Substitutions in a minibinder against ribosomal protein bS6

Target, small ribosomal subunit protein bS6 from the Microgenomates group: MNYELTLVLRGDATPAKRKSTADFVEKLVKTFKGSIKKTEDWGKVDLAYEVAKNNSGIFLHFVLELDPAGAKALGEKIRMEEGIIRHLMVRKEKSASA

Starting binder, 88 residues: HEEEESEEEKEELRIAVKIIATMILFFYEDGIDAKKFTITFKDKNGKTITVDVERDGKNFKFTFNGKTRTITIKEFDAKDGMVEYKLN

A model of the two together, with the target as the first chain:
């Protein structure tokens, strides 16, 4: 099955941390018998809501091929990794455009 | 997925994912109920993009390149970070 994984890191994450995080995901995906079809560094995303309230994060995006059990296991490992604030997994089979 | 999306359609999908992740990360987890917010990021060419988003429940409306789209969250499983959405 195809999945789209998005990770959000702290907005001050260094290029080295962004690379090591991507390498971490690559190793896990291989461990779970999957493959990465695409990796994108979406850079910093700034959020503004209400006056004087702002947040930001570094977004990393991966297009994966992985079975559902592997996707669940990947999410469990990601939740344990310090430095990854949140992750979002979208199953591609249903298509985001539908 | 039978037909490859245009670069503009791919960018719209990237924007939709950014909006969803922002909602989950900042609004859902922190209990913030913002009806309007703005995300700012750089596109693949390094151009700064600002997208205004209007939220109505599970619907998020945004405009990109003169086209208005609506994201509808169909299912969300916070435990696994799994989401299903529709882009109209």
């Amino acid at each position: 099955m195809n999945y789209e994984l998005t990770l959000v890191l702290r907005g001050d994450a260094t290029p080295a941390k962004r690379k090591s995080t991507a390498d971490f995901v690559e190793k896990l995906v291989k461990t779970f018998k999957g493959s990465i079809k695409k990796t994108e560094d979406w850079g910093k995303v700034d959020l503004a809501y209400e006056v004087a309230k702002n947040n930001s994060g570094i977004f990393l995006h991966f297009v994966l091929e992985l079975d559902p059990a592997g996707a669940k296991a990947l999410g469990e490992k990601i939740r344990m990794e310090e430095g990854i604030i949140r992750h979002l997994m979208v199953r591609k089979e249903k298509s985001a455009s539908a | 997925h039978e037909e490859e999306e245009s670069e503009e359609e791919k960018e719209e999908l990237r924007i939709a994912v950014k909006i969803i992740a922002t909602m989950i990360l900042f609004f859902y987890e922190d209990g913030i109920d913002a009806k309007k917010f703005t995300i700012t990021f750089k596109d693949k060419n390094g151009k700064t993009i600002t997208v205004d988003v209007e939220r109505d429940g599970k619907n998020f409306k945004f405009t990109f390149n003169g086209k208005t789209r609506t994201i509808t969250i169909k299912e969300f499983d916070a435990k696994d970070g799994m989401v299903e959405y529709k882009l109209n």

The site lay mainly on the target's strands and a loop bearing Leu47, Ala48 and Tyr49. The binder's first helix covered target Trp42, Phe59 and Leu88, with salt bridges to Glu40 and Arg86. Its first strand made backbone hydrogen bonds to target Asp46 and Ala48, and its fifth strand paired with target Met89. All structures and outcomes here were computed, with no experimental check. Each trial began from the best design so far, called the template.

Trial 1. I32E was predicted to leave binding about the same. In a binder loop, Ile32 had rested against target Tyr49, whereas glutamate only grazed the ring, suggesting that this hydrophobic contact mattered little here. The starting design remained the template.

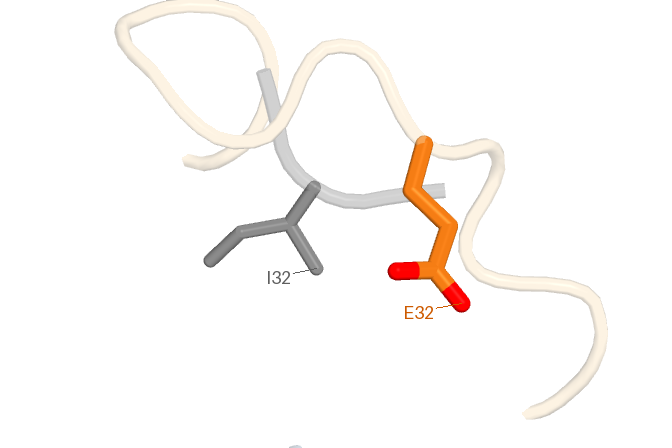
I32E, with the old binder laid onto the new pose, the old side chain gray and the new orange; target residues, blue in other close-ups, are too distant to be drawn. The close-ups each come from a single predicted structure, whose polar contacts are dashed; the discussion ignores those that don't recur across predictions.

Trial 2. E84L made no appreciable difference to predicted binding and was dropped. On the fifth strand, Glu84 had brushed target Lys94, while leucine lay against Arg91, Lys92 and Glu93. Binder Tyr85 also gained a backbone hydrogen bond to target Arg91, but the added contacts brought no evident benefit.

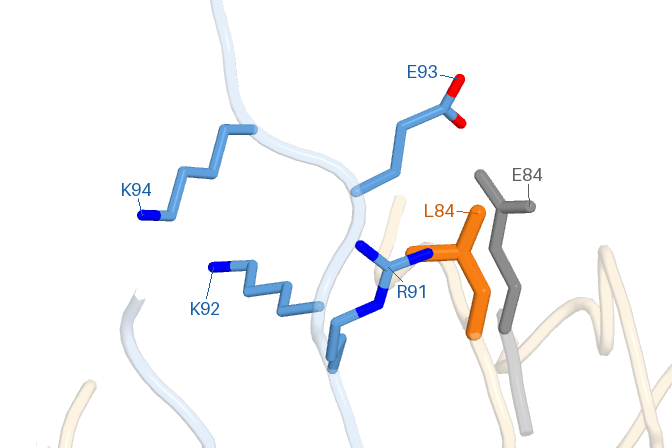
E84L beside target Arg91, Lys92, Glu93 and Lys94.

Trial 3. With G81N, predicted binding held steady, and the template stayed. Asparagine kept the glycine's backbone pairing with target Met89, leaned on His87, and added hydrogen bonds to Arg79 and the His87 backbone. These bonds may merely have replaced ones made with water.

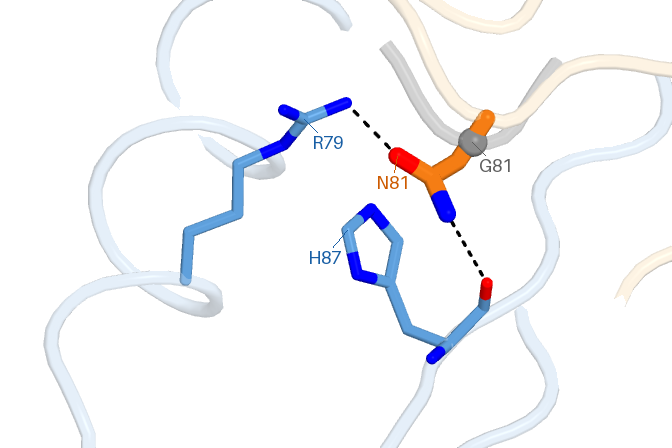
G81N with target Arg79 and His87.

Trial 4. E29R was predicted neither to improve nor to impair binding, and was not kept. The helix lost the salt bridge from Glu29 to target Arg86, which the new arginine scarcely reached. Tolerance of a charge reversal suggested that the bridge contributed little.

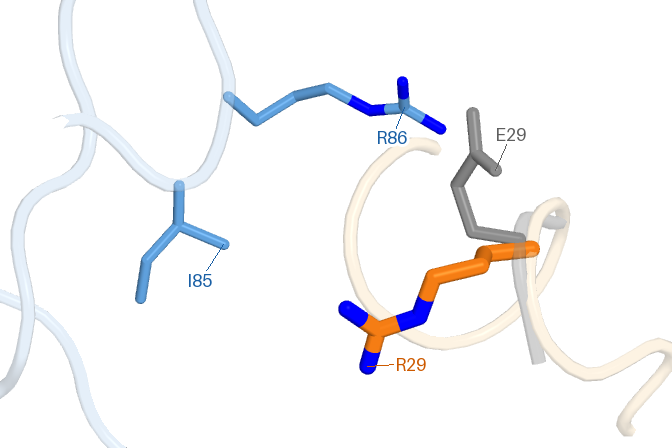
E29R near target Ile85 and Arg86.

Trial 5. I32Y+L87M left predicted binding essentially unchanged, and both were set aside. Tyr32 extended the loop's contact from target Tyr49 to include Val51. Near the end of the fifth strand, Leu87 had skimmed target Ala98, and methionine found no lasting partner.

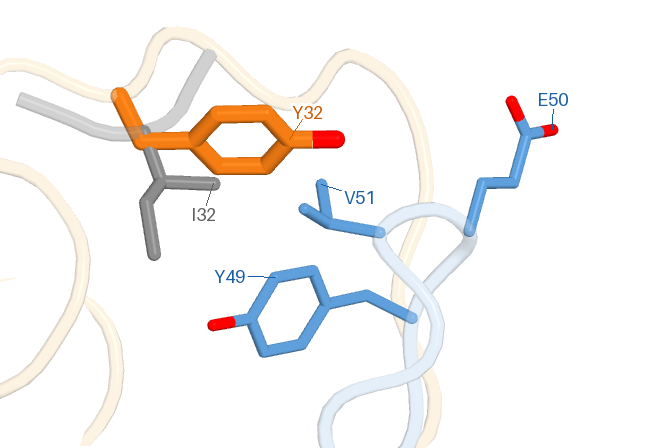
I32Y with target Tyr49, Glu50 and Val51.

Trial 6. For I32W, modelled binding was level with the template, which was retained. Tryptophan lay against target Tyr49 as isoleucine had, and also hydrogen-bonded to it. A larger, aromatic side chain seemed to offer this loop no advantage.

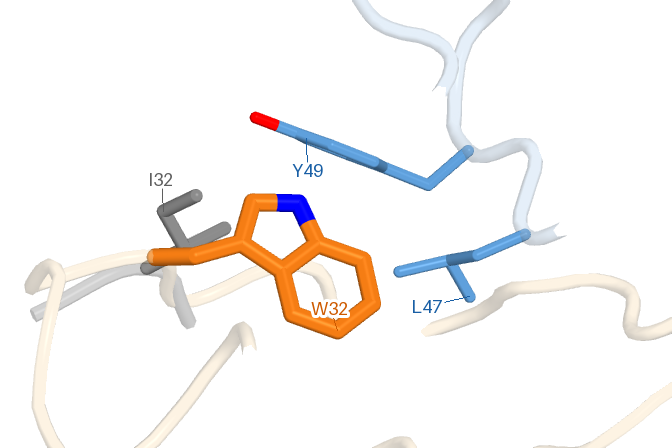
I32W beside target Leu47 and Tyr49.

Trial 7. H1Y+M82V had little effect on predicted binding and was not carried forward. Neither residue at the binder's N-terminus held a contact with the target. On the fifth strand, Met82 had covered target Tyr3 and Met89, while the shorter valine met Arg91 instead. New helix contacts with target Phe59 and Leu88 may have offset any loss.

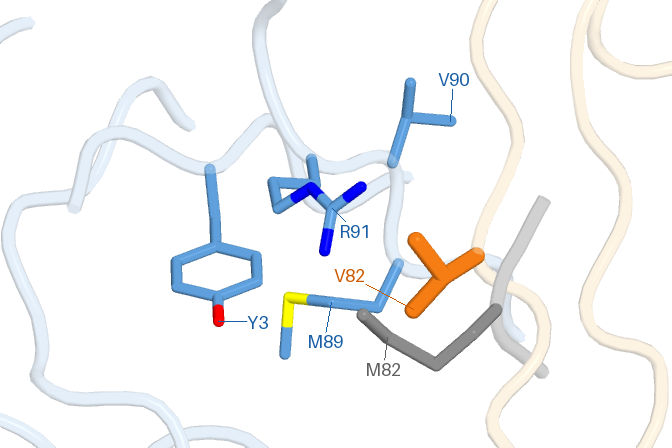
M82V among target Tyr3, Met89, Val90 and Arg91.

Trial 8. K36V was neutral for predicted binding, so the template stood. Lys36, on the first strand, had only a glancing contact with target Tyr49, and valine had none that persisted, consistent with a peripheral position.

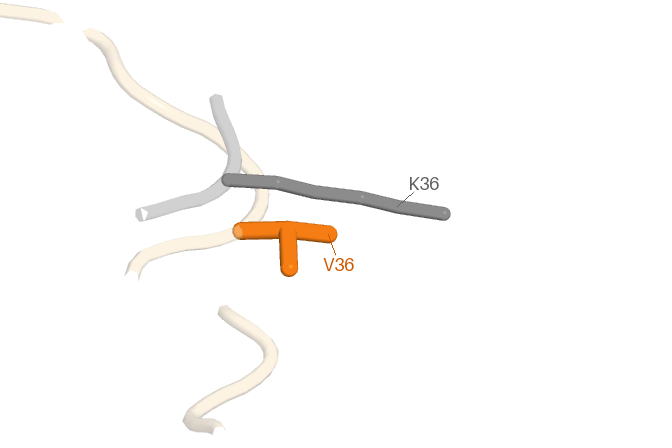
K36V, with no target residue near enough to be drawn.

Trial 9. After I32N+M82Y, predicted binding was much as before, and neither substitution was adopted. Both loosened a contact: Asn32 hardly reached target Tyr49, and Tyr82 only skimmed target Tyr3 and Met89. Binder Met23 gained a contact with Tyr49, possibly compensating.

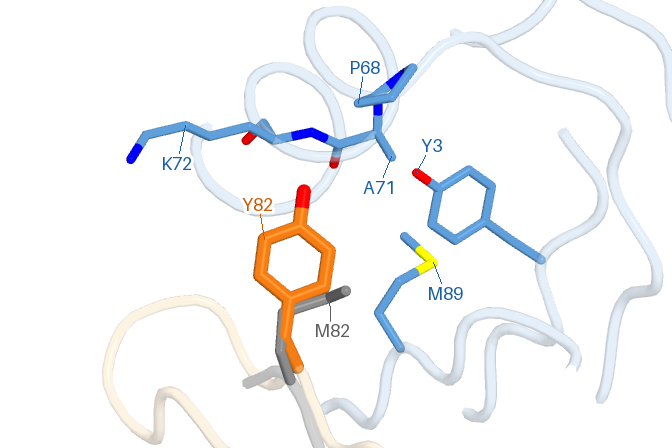
M82Y with target Tyr3, Ala71, Lys72 and Met89.

Trial 10. A34V+E84Q produced no clear shift in predicted binding, leaving the template in place. In the binder loop, valine sat against target Tyr49 as alanine had. Gln84 exchanged a marginal contact with target Lys94 for an equally marginal one with Arg91.

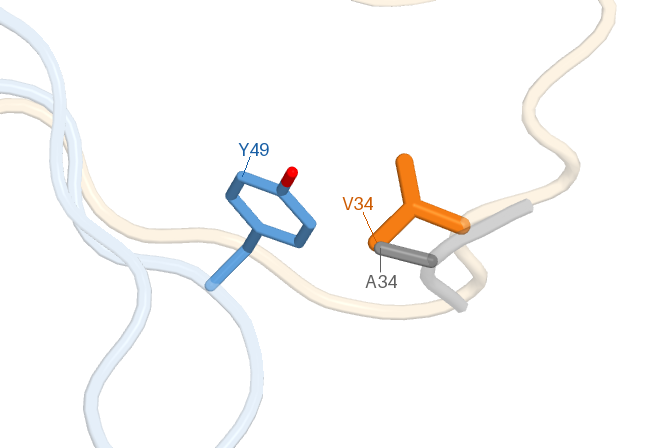
A34V next to target Tyr49.

Trial 11. I24V was predicted to bind about as well as the template and did not replace it. Both side chains at this helix position only brushed target Leu88, so removing one carbon probably cost little buried surface.

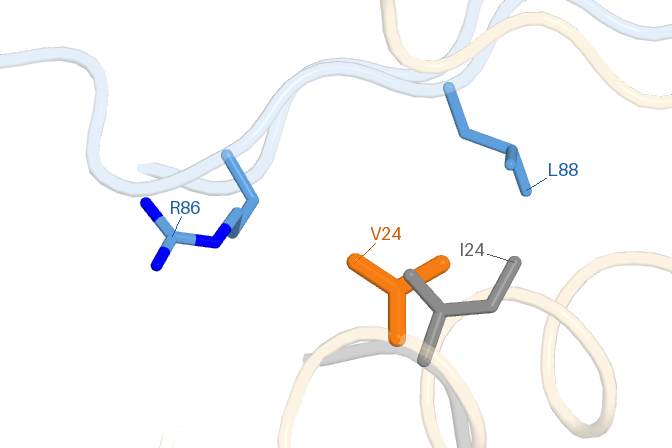
I24V near target Arg86 and Leu88.

Trial 12. A34V, on its own, did not noticeably alter predicted binding and was discarded. This time valine did not maintain the alanine's contact with target Tyr49. The similar outcome in trial 10, where it did, suggested that the contact was dispensable.

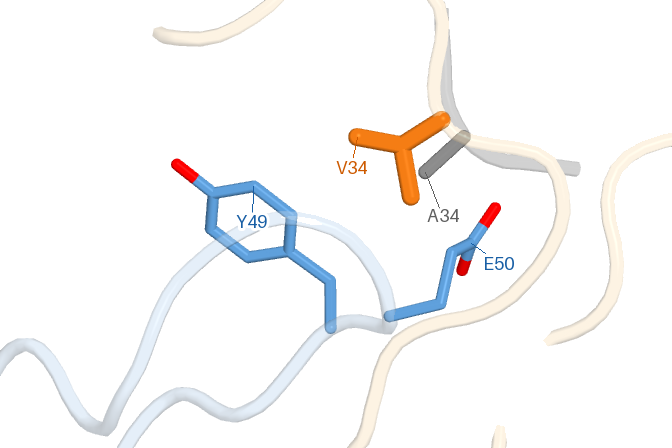
A34V with target Tyr49 and Glu50.

Trial 13. L25Y was predicted to improve binding and became the template. On the helix, Leu25 had contacted target Val8 and Arg86, whereas tyrosine settled on Leu88. Binder Thr22 also reached Leu88, and binder Met23 met target Tyr49. A broad ring can cover a leucine well, and this repacking may have outweighed two apparent costs: binder Lys18 approached the like-charged target Lys92, and binder Lys79 lost its backbone hydrogen bond to target Arg79.

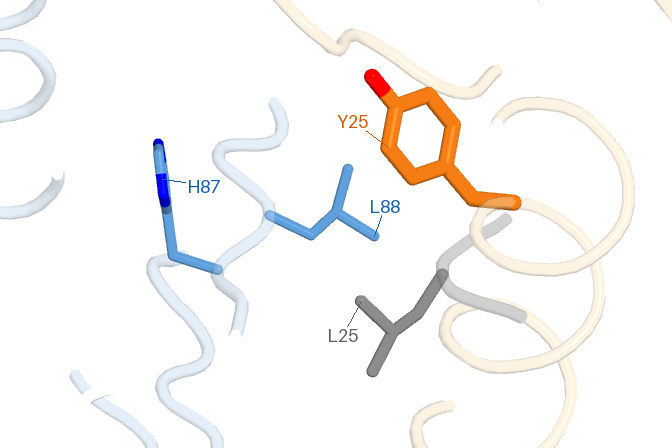
L25Y with target His87 and Leu88, the old binder laid onto the new pose.

Trial 14. I32L, added to L25Y, improved predicted binding and was carried forward. Leucine lay against target Tyr49 just as isoleucine had, so its own contacts did not explain the gain. Nearby, binder Met23 reached target Ala48, and the backbone of binder Phe26 hydrogen-bonded to Tyr49. Leucine's different branching may have let the helix fit this target loop more closely. The neutral glutamate, tyrosine, tryptophan and asparagine variants had been made on the earlier template, so they were not direct comparisons.

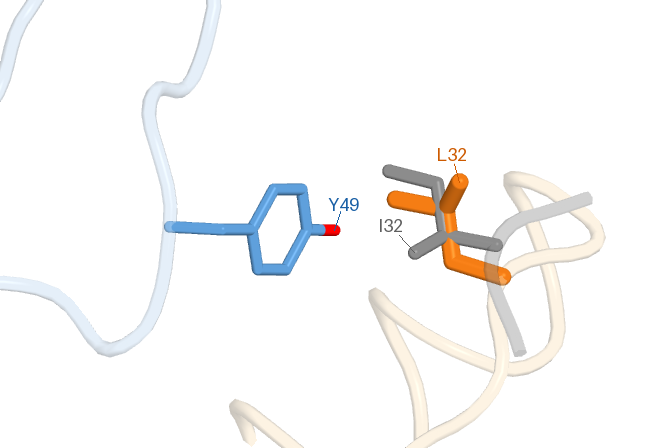
I32L beside target Tyr49.

Trial 15. With G81S+V83A, binding was predicted to improve, and both entered the template. The fifth strand had by then loosened: Gly81 only grazed target Leu88, Met89 and Val90, and Val83 had no stable contact. Ser81 leaned on target His87 and paired with the Met89 backbone, while Ala83 touched Leu88 and made backbone hydrogen bonds to Met89 and Arg91. Binder Glu75 gained a salt bridge to target Arg91, and binder Lys79 recovered its bond to Arg79, though binder Thr22 left Leu88. Restored strand pairing was a plausible cause, but neither substitution could be credited alone.

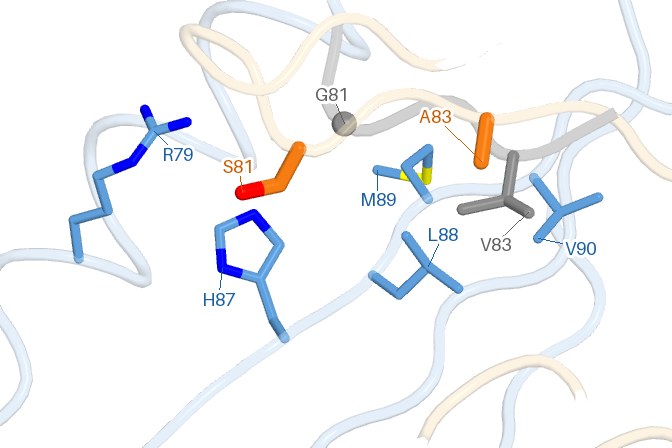
G81S+V83A with target Arg79, His87, Leu88, Met89 and Val90, the old binder laid onto the new pose.

Trial 16. I19M was predicted to impair binding severely and was rejected. In the template, helix residue Ile19 sat against target Trp42, Val45 and Phe59. Methionine touched the same residues, so the contacts did not account for the loss. This hydrophobic patch may suit a compact, branched side chain better than a long, flexible one.

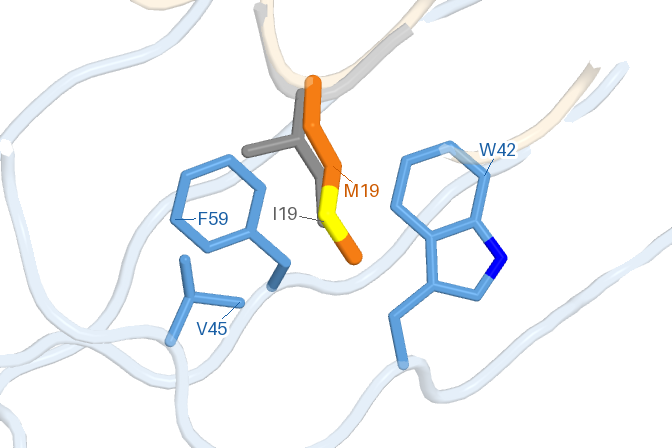
I19M among target Trp42, Val45 and Phe59.

Trial 17. T22V left predicted binding roughly where it was, and the template was kept. Valine, similar in shape to threonine but nonpolar, preserved the helix contact with target Phe59 and added Thr6. Elsewhere, binder Glu84 lost a salt bridge to target Arg91, perhaps cancelling any gain.

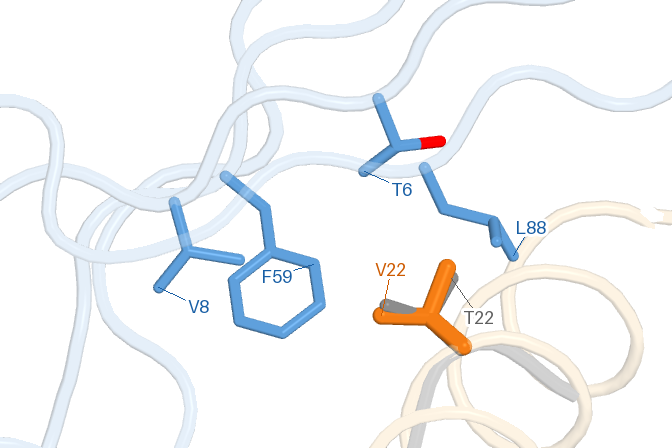
T22V with target Thr6, Val8, Phe59 and Leu88.

The best design came from trial 15 and carried L25Y+I32L+G81S+V83A. Its predicted binding was greatly improved over the start, and its interface was modelled with confidence.

Final binder: HEEEESEEEKEELRIAVKIIATMIYFFYEDGLDAKKFTITFKDKNGKTITVDVERDGKNFKFTFNGKTRTITIKEFDAKDSMAEYKLN

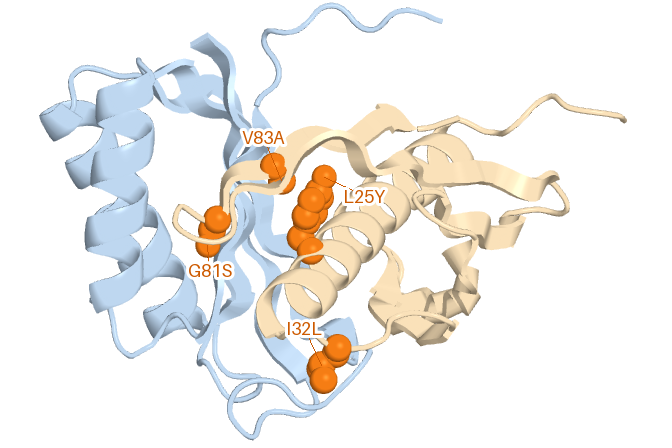
The whole final complex, with the target pale blue, the binder pale orange and side chains that differ from the start as orange spheres.

The predictions favored a hydrophobic helix face across the target's sheet. Binder position 19 appeared to need a shape like isoleucine's against target Trp42, Val45 and Phe59, while position 22 accepted threonine or valine. At position 25, tyrosine on target Leu88 was preferred to leucine. Around target Tyr49, the favored design grouped binder Met23, Phe26, Phe27 and Leu32, with leucine preferred to isoleucine at 32.

The predictions also favored backbone pairing on both flanks of the helix: binder Thr40 with target Asp46, and the small residues Ser81 and Ala83, tested together, along target Met89 to Arg91. Salt bridges to target Glu40, Arg86 and Arg91 accompanied this arrangement, although the one from binder Glu29 appeared dispensable in the starting design. Methionine at binder position 19 was the clear thing to avoid. Extra contacts from aromatics at 32, asparagine at 81 or leucine at 84 brought no predicted gain on the starting template.